Researcher: How does a helical minibinder grip a protein surface that mixes greasy side chains with charged and polar ones? It has to cover the former without stranding the latter. Our target is the negative regulator GrlR from Enterobacterales.

Target sequence: MKDGLYHVHFKSNQQDFGAGVVTVRQGKVNGGDFGYFYQGDISEDAALLKVTRFNDQVTSVFGPVKEFMLDLKVKPVMGYHILDGHIQGRPDMQIQIHTRLLSDLV

Starting 71-residue binder: NNAEEARRLFRRLLREAAEASLEYGDDSPEYRRAARVFRENYDFYKENMSTRELREISFDVLEEAARESDQ

Modelled complex:
């Protein structure tokens, strides 16, 4: 996945989470949305992301958990990247992330 | 009706393009053919589907195709 500024849309088997923006720079992911921020590593075929809730006004479908890890596979398809996997330690809690390049980084 | 037909065609042709993209890559003749067939019907989708439907169905189809390609 090349360096850039990306729109990300999160979906789970429980419900749709919403959307945010991340930077990808040399395999490092940093970004967030209204309620969460995300930090981690991404390669051509895998990603490991830490998701942290910073806004107590946001209700999590995962209960009181404020921080969790996503273990994801990366698939390029039709010019998008689909990240597909689960919450680490909770394979029943599946997560998908749709990513779309917005711009180069400055 | 045309809306139902457009949704079925959109799903089918998008899925075929996504599978070709995953299997053969976006530079392949297989993908280029599937993508052309999908795009040739774009006016039909737009005339009969909302922007929200196009986005939501696209997400579902691409997710399903990507997940199944890992098997």
């Amino acid at each position: 996945m090349k360096d850039g500024l990306y729109h990300v849309h999160f979906k789970s088997n429980q419900q749709d989470f919403g959307a945010g923006v991340v930077t990808v720079r040399q395999g490092k992911v940093n970004g967030g949305d209204f309620g969460y921020f995300y930090q981690g590593d991404i390669s051509e075929d895998a990603a490991l992301l830490k998701v942290t809730r910073f806004n107590d006004q946001v209700t999590s479908v995962f209960g009181p958990v404020k921080e969790f890890m996503l273990d994801l596979k990366v698939k390029p398809v039709m010019g998008y990247h689909i990240l597909d996997g689960h919450i680490q330690g909770r394979p029943d809690m599946q997560i998908q992330i749709h990513t779309r390049l917005l711009s180069d980084l400055v | 009706n045309n809306a139902e037909e457009a949704r079925r065609l959109f799903r089918r042709l998008l899925r075929e393009a996504a599978e070709a993209s995953l299997e053969y890559g976006d530079d392949s003749p297989e993908y280029r053919r599937a993508a052309r067939v999908f795009r040739e019907n774009y006016d039909f989708y737009k005339e009969n589907m909302s922007t929200r439907e196009l986005r939501e169905i696209s997400f579902d189809v691409l997710e399903e195709a990507a997940r199944e390609s890992d098997q």

Modeller: Every structure and outcome here is computed, a model's scored prediction of binding rather than a measurement. Initially, binder helices 1 and 2 gather around the target's Val77 and loop residue Met78. Helix 3 lies across target strands bearing Lys11, Lys75, Ile82, Asp84 and His98.

Researcher: What does p.Ser21Glu do in binder helix 1?

Modeller: It is far inferior by the score. Ser21 rests against the target's Met78 and hydrogen-bonds to its backbone. With glutamate, no reliable binding arrangement emerges, perhaps because a longer, charged side chain cannot fit there.

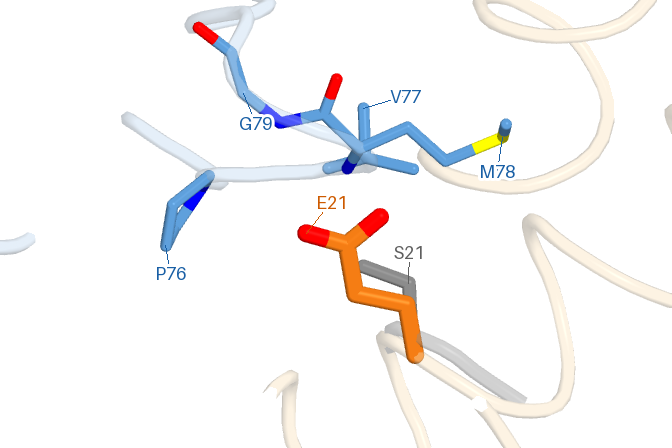
The p.Ser21Glu swap near target Val77 and Met78, with the old side chain gray, the new one orange and target residues blue. These views use one predicted model apiece and draw its polar contacts as dashes; the text goes by what most predictions agree on, which may be fewer bonds.

Researcher: And p.Ala66Ile, in helix 3?

Modeller: By the score it is superior, and becomes the incumbent, the design that subsequent candidates build on and face. Isoleucine keeps alanine's contacts with target Lys75 and Ile82 and also reaches Val77, probably filling spare hydrophobic space.

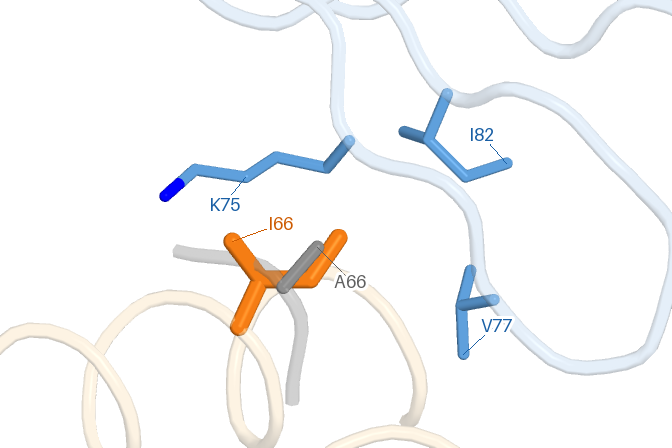
The p.Ala66Ile swap with target Lys75, Val77 and Ile82.

Researcher: What about reversing a charge on that helix with p.Glu63Arg?

Modeller: This candidate is superior by the score and takes over as incumbent. Glu63 was leaning on the target's Gln96, whereas arginine hydrogen-bonds to Gln94. Its reach and hydrogen-bond donors may suit this polar patch.

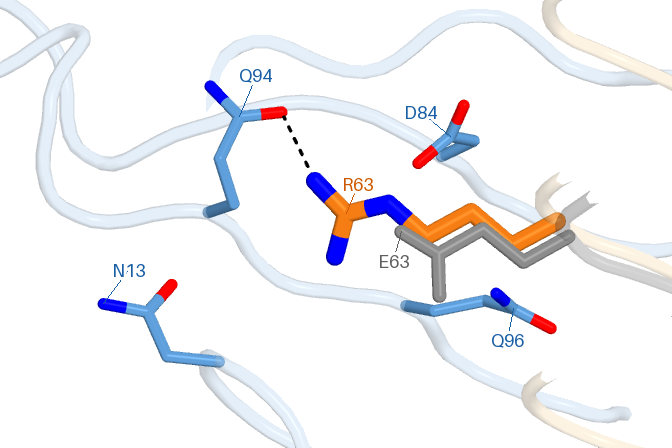
The p.Glu63Arg swap with target Asp84, Gln94 and Gln96.

Researcher: Suppose helix 3 takes p.Glu56Ala, p.Phe59Tyr and p.Leu62Gln together.

Modeller: The score rates that far inferior, and no dependable complex is predicted. In the incumbent, Glu56 only grazes target Lys11, Phe59 covers His9, Lys11, Gln96 and His98, and Leu62 meets His98. Making those two hydrophobic residues more polar could be costly, but the swaps cannot be separated.

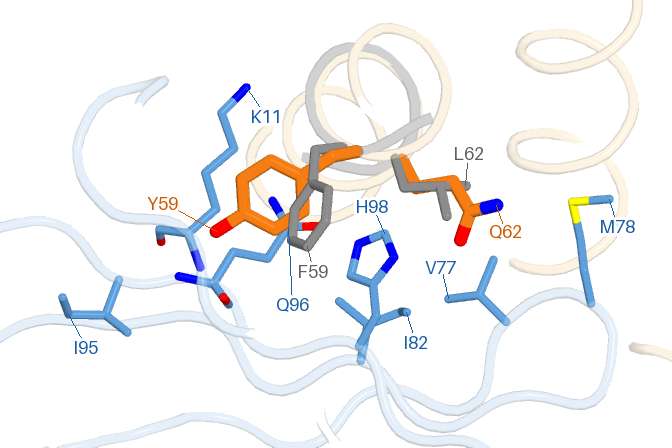
The p.Leu62Gln and p.Phe59Tyr swaps near target Lys11, Ile82, Gln96 and His98.

Researcher: How does p.Arg67Tyr fare, further along helix 3?

Modeller: It is about level by the score, so the incumbent stays. Arg67 forms a salt bridge with target Asp84 and a hydrogen bond with Gln94, while tyrosine finds no lasting partner. The binder's Arg63 picks up Asp84, which may compensate.

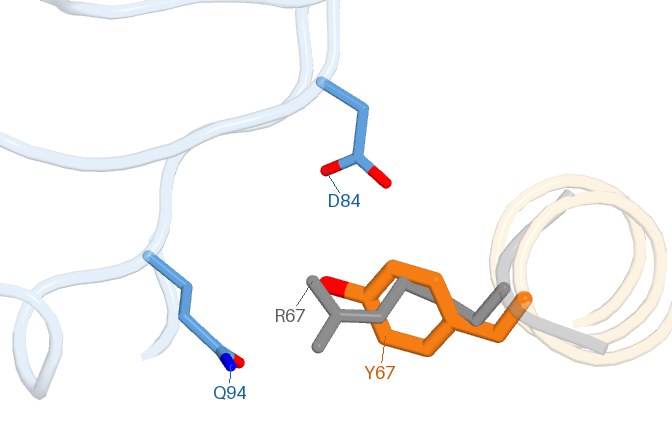
The p.Arg67Tyr swap with target Asp84 and Gln94.

Researcher: And p.Arg55Glu, p.Phe59Tyr and p.Arg67Phe, all in helix 3?

Modeller: Far inferior by the score. Position 55 loses its salt bridge to target Asp16 and most of its contact with His9. Tyr59 keeps only Lys11 and Gln96, Phe67 gives up Asp84 and Gln94, and the binder's Phe38 leaves Met78. Glutamate might repel Asp16, though the losses are too widespread to blame one swap.

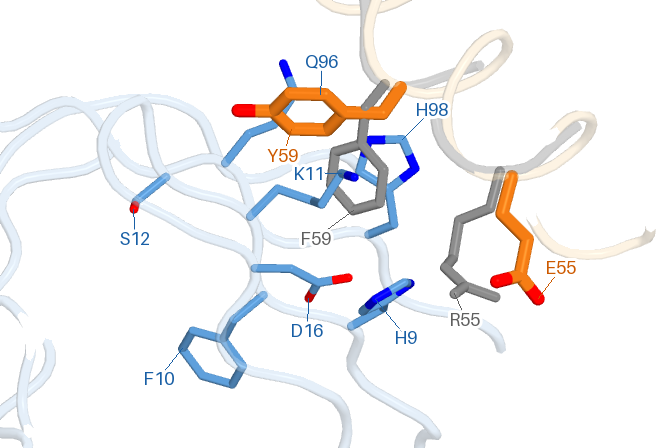
The p.Phe59Tyr and p.Arg55Glu swaps near target His9, Lys11, Asp16 and His98.

Researcher: What of p.Asp26Ser, in the loop after helix 1, with p.Ile66Val and p.Asp70Ala?

Modeller: That combination scores as far inferior. Asp26 lies against target Met78 and hydrogen-bonds to the Gly79 backbone, and serine merely brushes both. In helix 3, the shorter Val66 misses Val77, and Ala70 cannot keep the salt bridge to Lys75. The binder's Arg63 also ends up near the like-charged Lys11. Any of these could contribute.

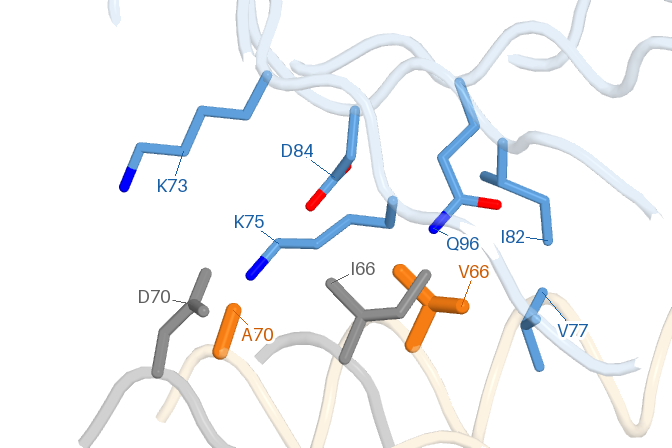
The p.Ile66Val and p.Asp70Ala swaps near target Lys75, Val77, Ile82 and Asp84.

Researcher: How about p.Asp26Arg and p.Ile66Thr, plus p.Phe38Ile in helix 2?

Modeller: By the score, this is far inferior. Arg26 bonds to the target backbone at Met78 instead of Gly79. Ile38 hardly reaches Met78, which phenylalanine was contacting, and Thr66 loses Ile82. Thinner hydrophobic cover at both patches is a plausible cause.

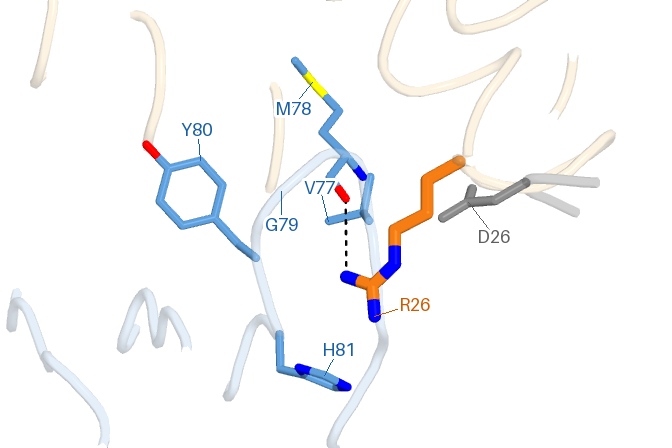
The p.Asp26Arg swap near target Met78, Gly79 and Tyr80.

Researcher: Take p.Ser21Asp with p.Ser58Val and p.Phe59Tyr in helix 3.

Modeller: The candidate is far inferior by the score. Asp21 keeps the hydrogen bond to target Met78 but rests on Val77, and the binder's Asp26 and Tyr31 lose their hold on the Met78 loop. Val58, like serine, scarcely engages the target. Tyr59 gains a bond to the Lys11 backbone and drops His9. The new bond seemingly cannot offset the losses.

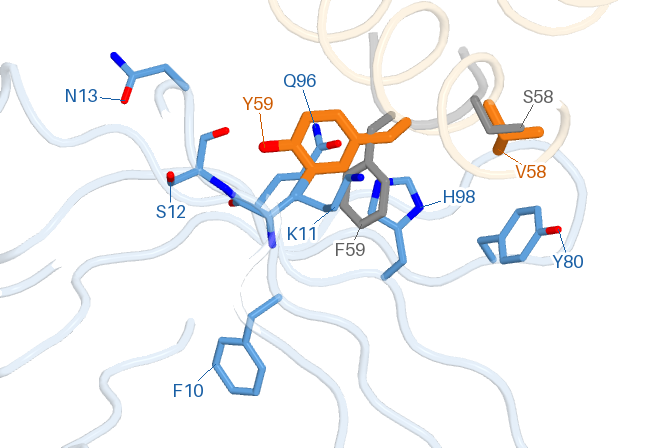
The p.Phe59Tyr and p.Ser58Val swaps near target Lys11, Tyr80, Gln96 and His98.

Researcher: What happens with p.Ala17Phe in helix 1?

Modeller: It comes out far inferior by the score. Either residue touches target Met78, but with the ring present, binder Phe38 loses Met78, and Arg55 and Phe59 slip off His9 toward other residues. The bulk probably displaces the binder.

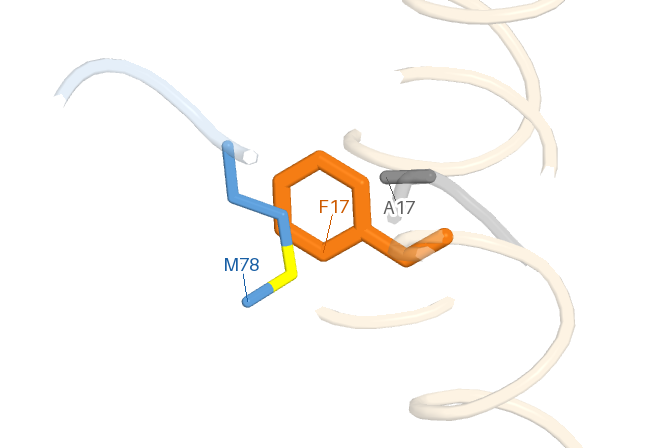
The p.Ala17Phe swap with target Met78.

Researcher: And its neighbour, with p.Ala18Asp?

Modeller: Far inferior by the score, with no trustworthy placement on the target. Ala18 makes only glancing contact with target Val77 and Met78, yet a carboxylate beside those nonpolar groups would likely lose water without gaining a partner.

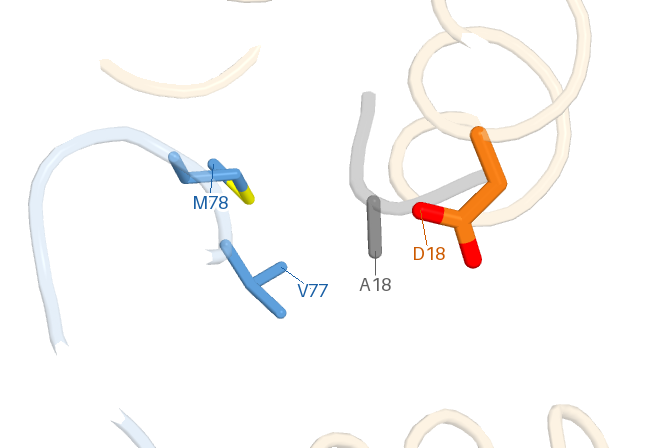
The p.Ala18Asp swap near target Val77 and Met78.

Researcher: What do p.Ala17Val, p.Ser21Tyr and p.Ile66His give?

Modeller: A far inferior candidate by the score, and an uncertain binding position. Two small residues against target Met78 grow, and a polar ring replaces the isoleucine on Lys75, Val77 and Ile82. Crowding is plausible, though no swap is isolated.

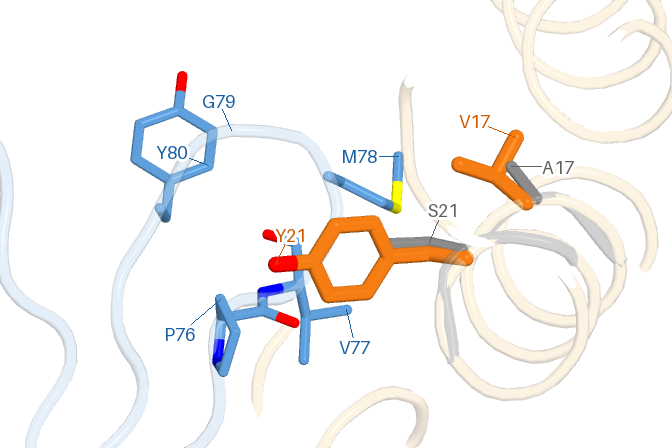
The p.Ser21Tyr and p.Ala17Val swaps near target Val77, Met78 and Gly79.

Researcher: How does p.Phe59His do alone?

Modeller: The score marks it inferior. Histidine retains target His9, Lys11 and His98 but loses Gln96. Elsewhere, binder Phe38 and Leu62 lose their contacts, and Asp70 approaches the target's like-charged Asp84. A smaller, more polar ring apparently seats helix 3 less well.

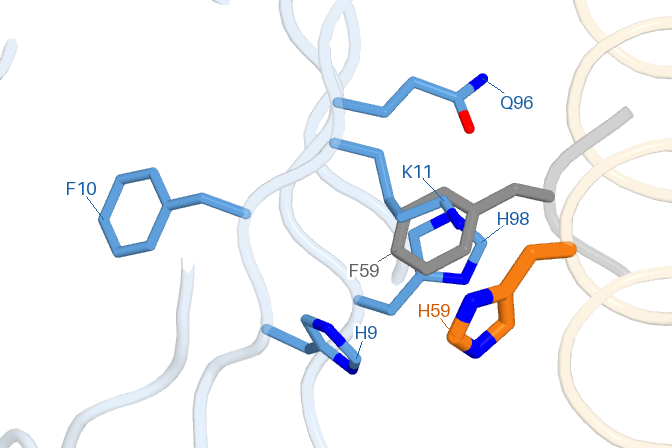
The p.Phe59His swap with target His9, Lys11, Gln96 and His98.

Researcher: And p.Leu14Gly in helix 1, with p.Asp26Phe and p.Arg63Met?

Modeller: Those are far inferior by the score, leaving no convincing complex. They remove a leucine from target Met78, along with the side chains that hydrogen-bond to Gly79 and Gln94. Glycine may also weaken the helix, but individual effects are unknown.

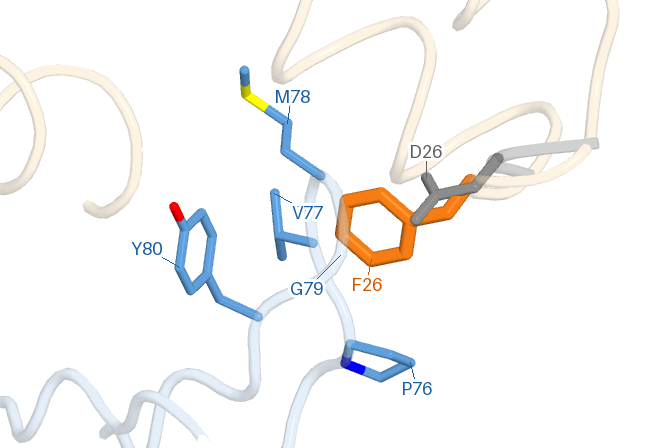
The p.Asp26Phe swap near target Met78, Gly79 and Tyr80.

Researcher: What about p.Leu22Gln, also in helix 1?

Modeller: By the score it is far inferior. Leucine's contact with target Val77 gives way to a hydrogen bond with the Pro76 backbone. Hydrophobic contact appears to be worth more here than a bond that water could equally supply.

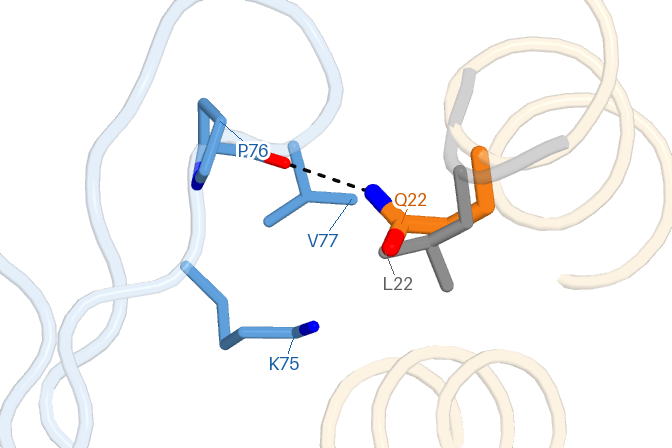
The p.Leu22Gln swap with target Lys75, Pro76 and Val77.

Researcher: How do p.Phe38Tyr, p.Arg55Asn and p.Arg67Asn fare together?

Modeller: They are superior by the score, and all three enter the incumbent. Tyr38 still lies against target Met78. Asn55 gives up His9 and Asp16, while Asn67 leaves Asp84 and Gln94 and just skims Lys73. Binder Arg63 now pairs with Asp84, and Leu62 loses His98. These contacts don't explain the gain, and no single swap can take credit.

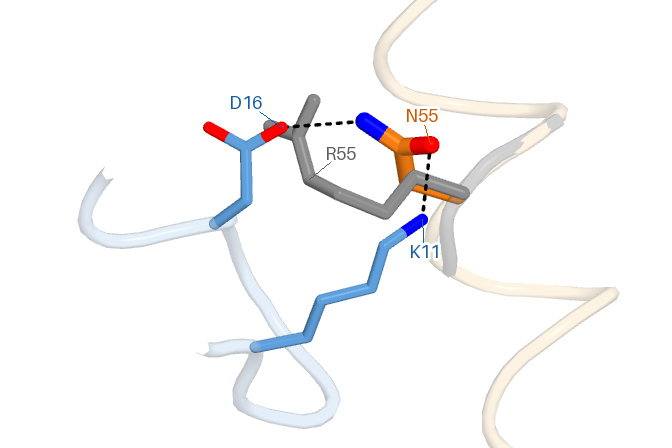
The p.Arg55Asn swap near target Lys11 and Asp16.

Researcher: And p.Tyr38Phe with p.Phe59Lys and p.Arg63Met?

Modeller: That is far inferior by the score, and the binder shifts. Phe38 no longer holds target Met78, Lys59 moves from Lys11 and Gln96 to His9 and His98, and Met63 settles on Lys11 and Gln96, surrendering the Asp84 salt bridge. Binder Ile66 loses Val77, and Asp70 loses Lys73. A new salt bridge from binder Asp60 to Lys11 seems insufficient to compensate.

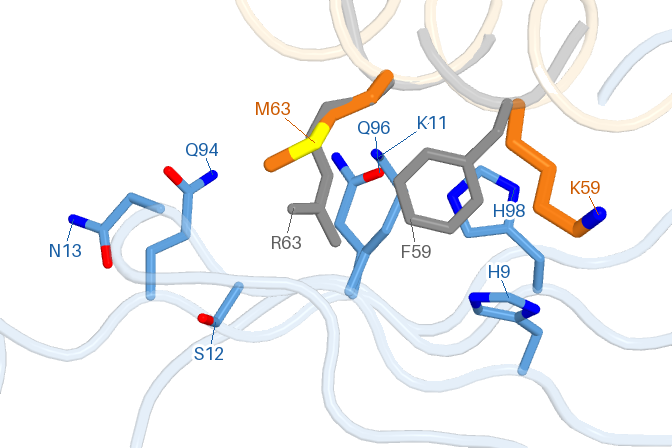
The p.Phe59Lys and p.Arg63Met swaps near target His9, Lys11, Gln96 and His98.

Researcher: Which design comes out best overall?

Modeller: The one carrying p.Phe38Tyr, p.Arg55Asn, p.Glu63Arg, p.Ala66Ile and p.Arg67Asn. It is far superior to the start by the score, with a confidently predicted interface.

Final binder: NNAEEARRLFRRLLREAAEASLEYGDDSPEYRRAARVYRENYDFYKENMSTRELNEISFDVLREAINESDQ

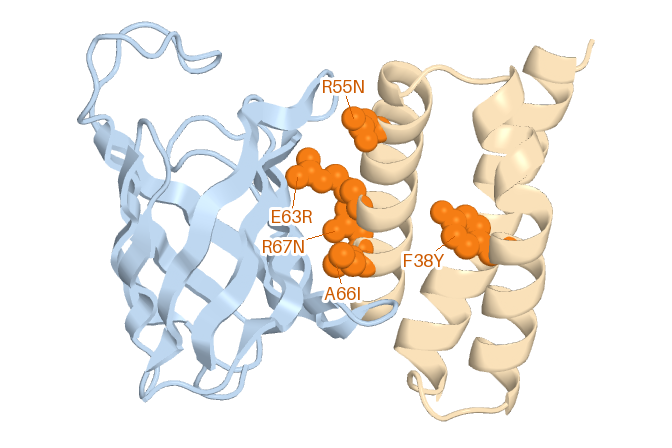
The whole final complex, with the target pale blue, the binder pale orange and side chains that differ from the start as orange spheres.

Researcher: So what does this target want from a binder?

Modeller: The predictions favor enclosing target Met78 with binder Leu14, Ala17, Tyr31 and Tyr38, while Ser21 and Asp26 hydrogen-bond to that loop's backbone. They favor leucine at binder position 22 against Val77, and isoleucine at 66 spanning Lys75, Val77 and Ile82. Along helix 3, they prefer phenylalanine at 59 over target Lys11 and Gln96, arginine at 63 for Asp84, and aspartate at 70 for Lys73 and Lys75, although support for Tyr38, Asp26 and Asp70 comes from combined swaps. The arginines at 55 and 67 appear dispensable. The predictions argue against bulk at binder position 17, acidic side chains at 18 and 21, and more polar replacements at 22 and 59, even when those bring a new hydrogen bond.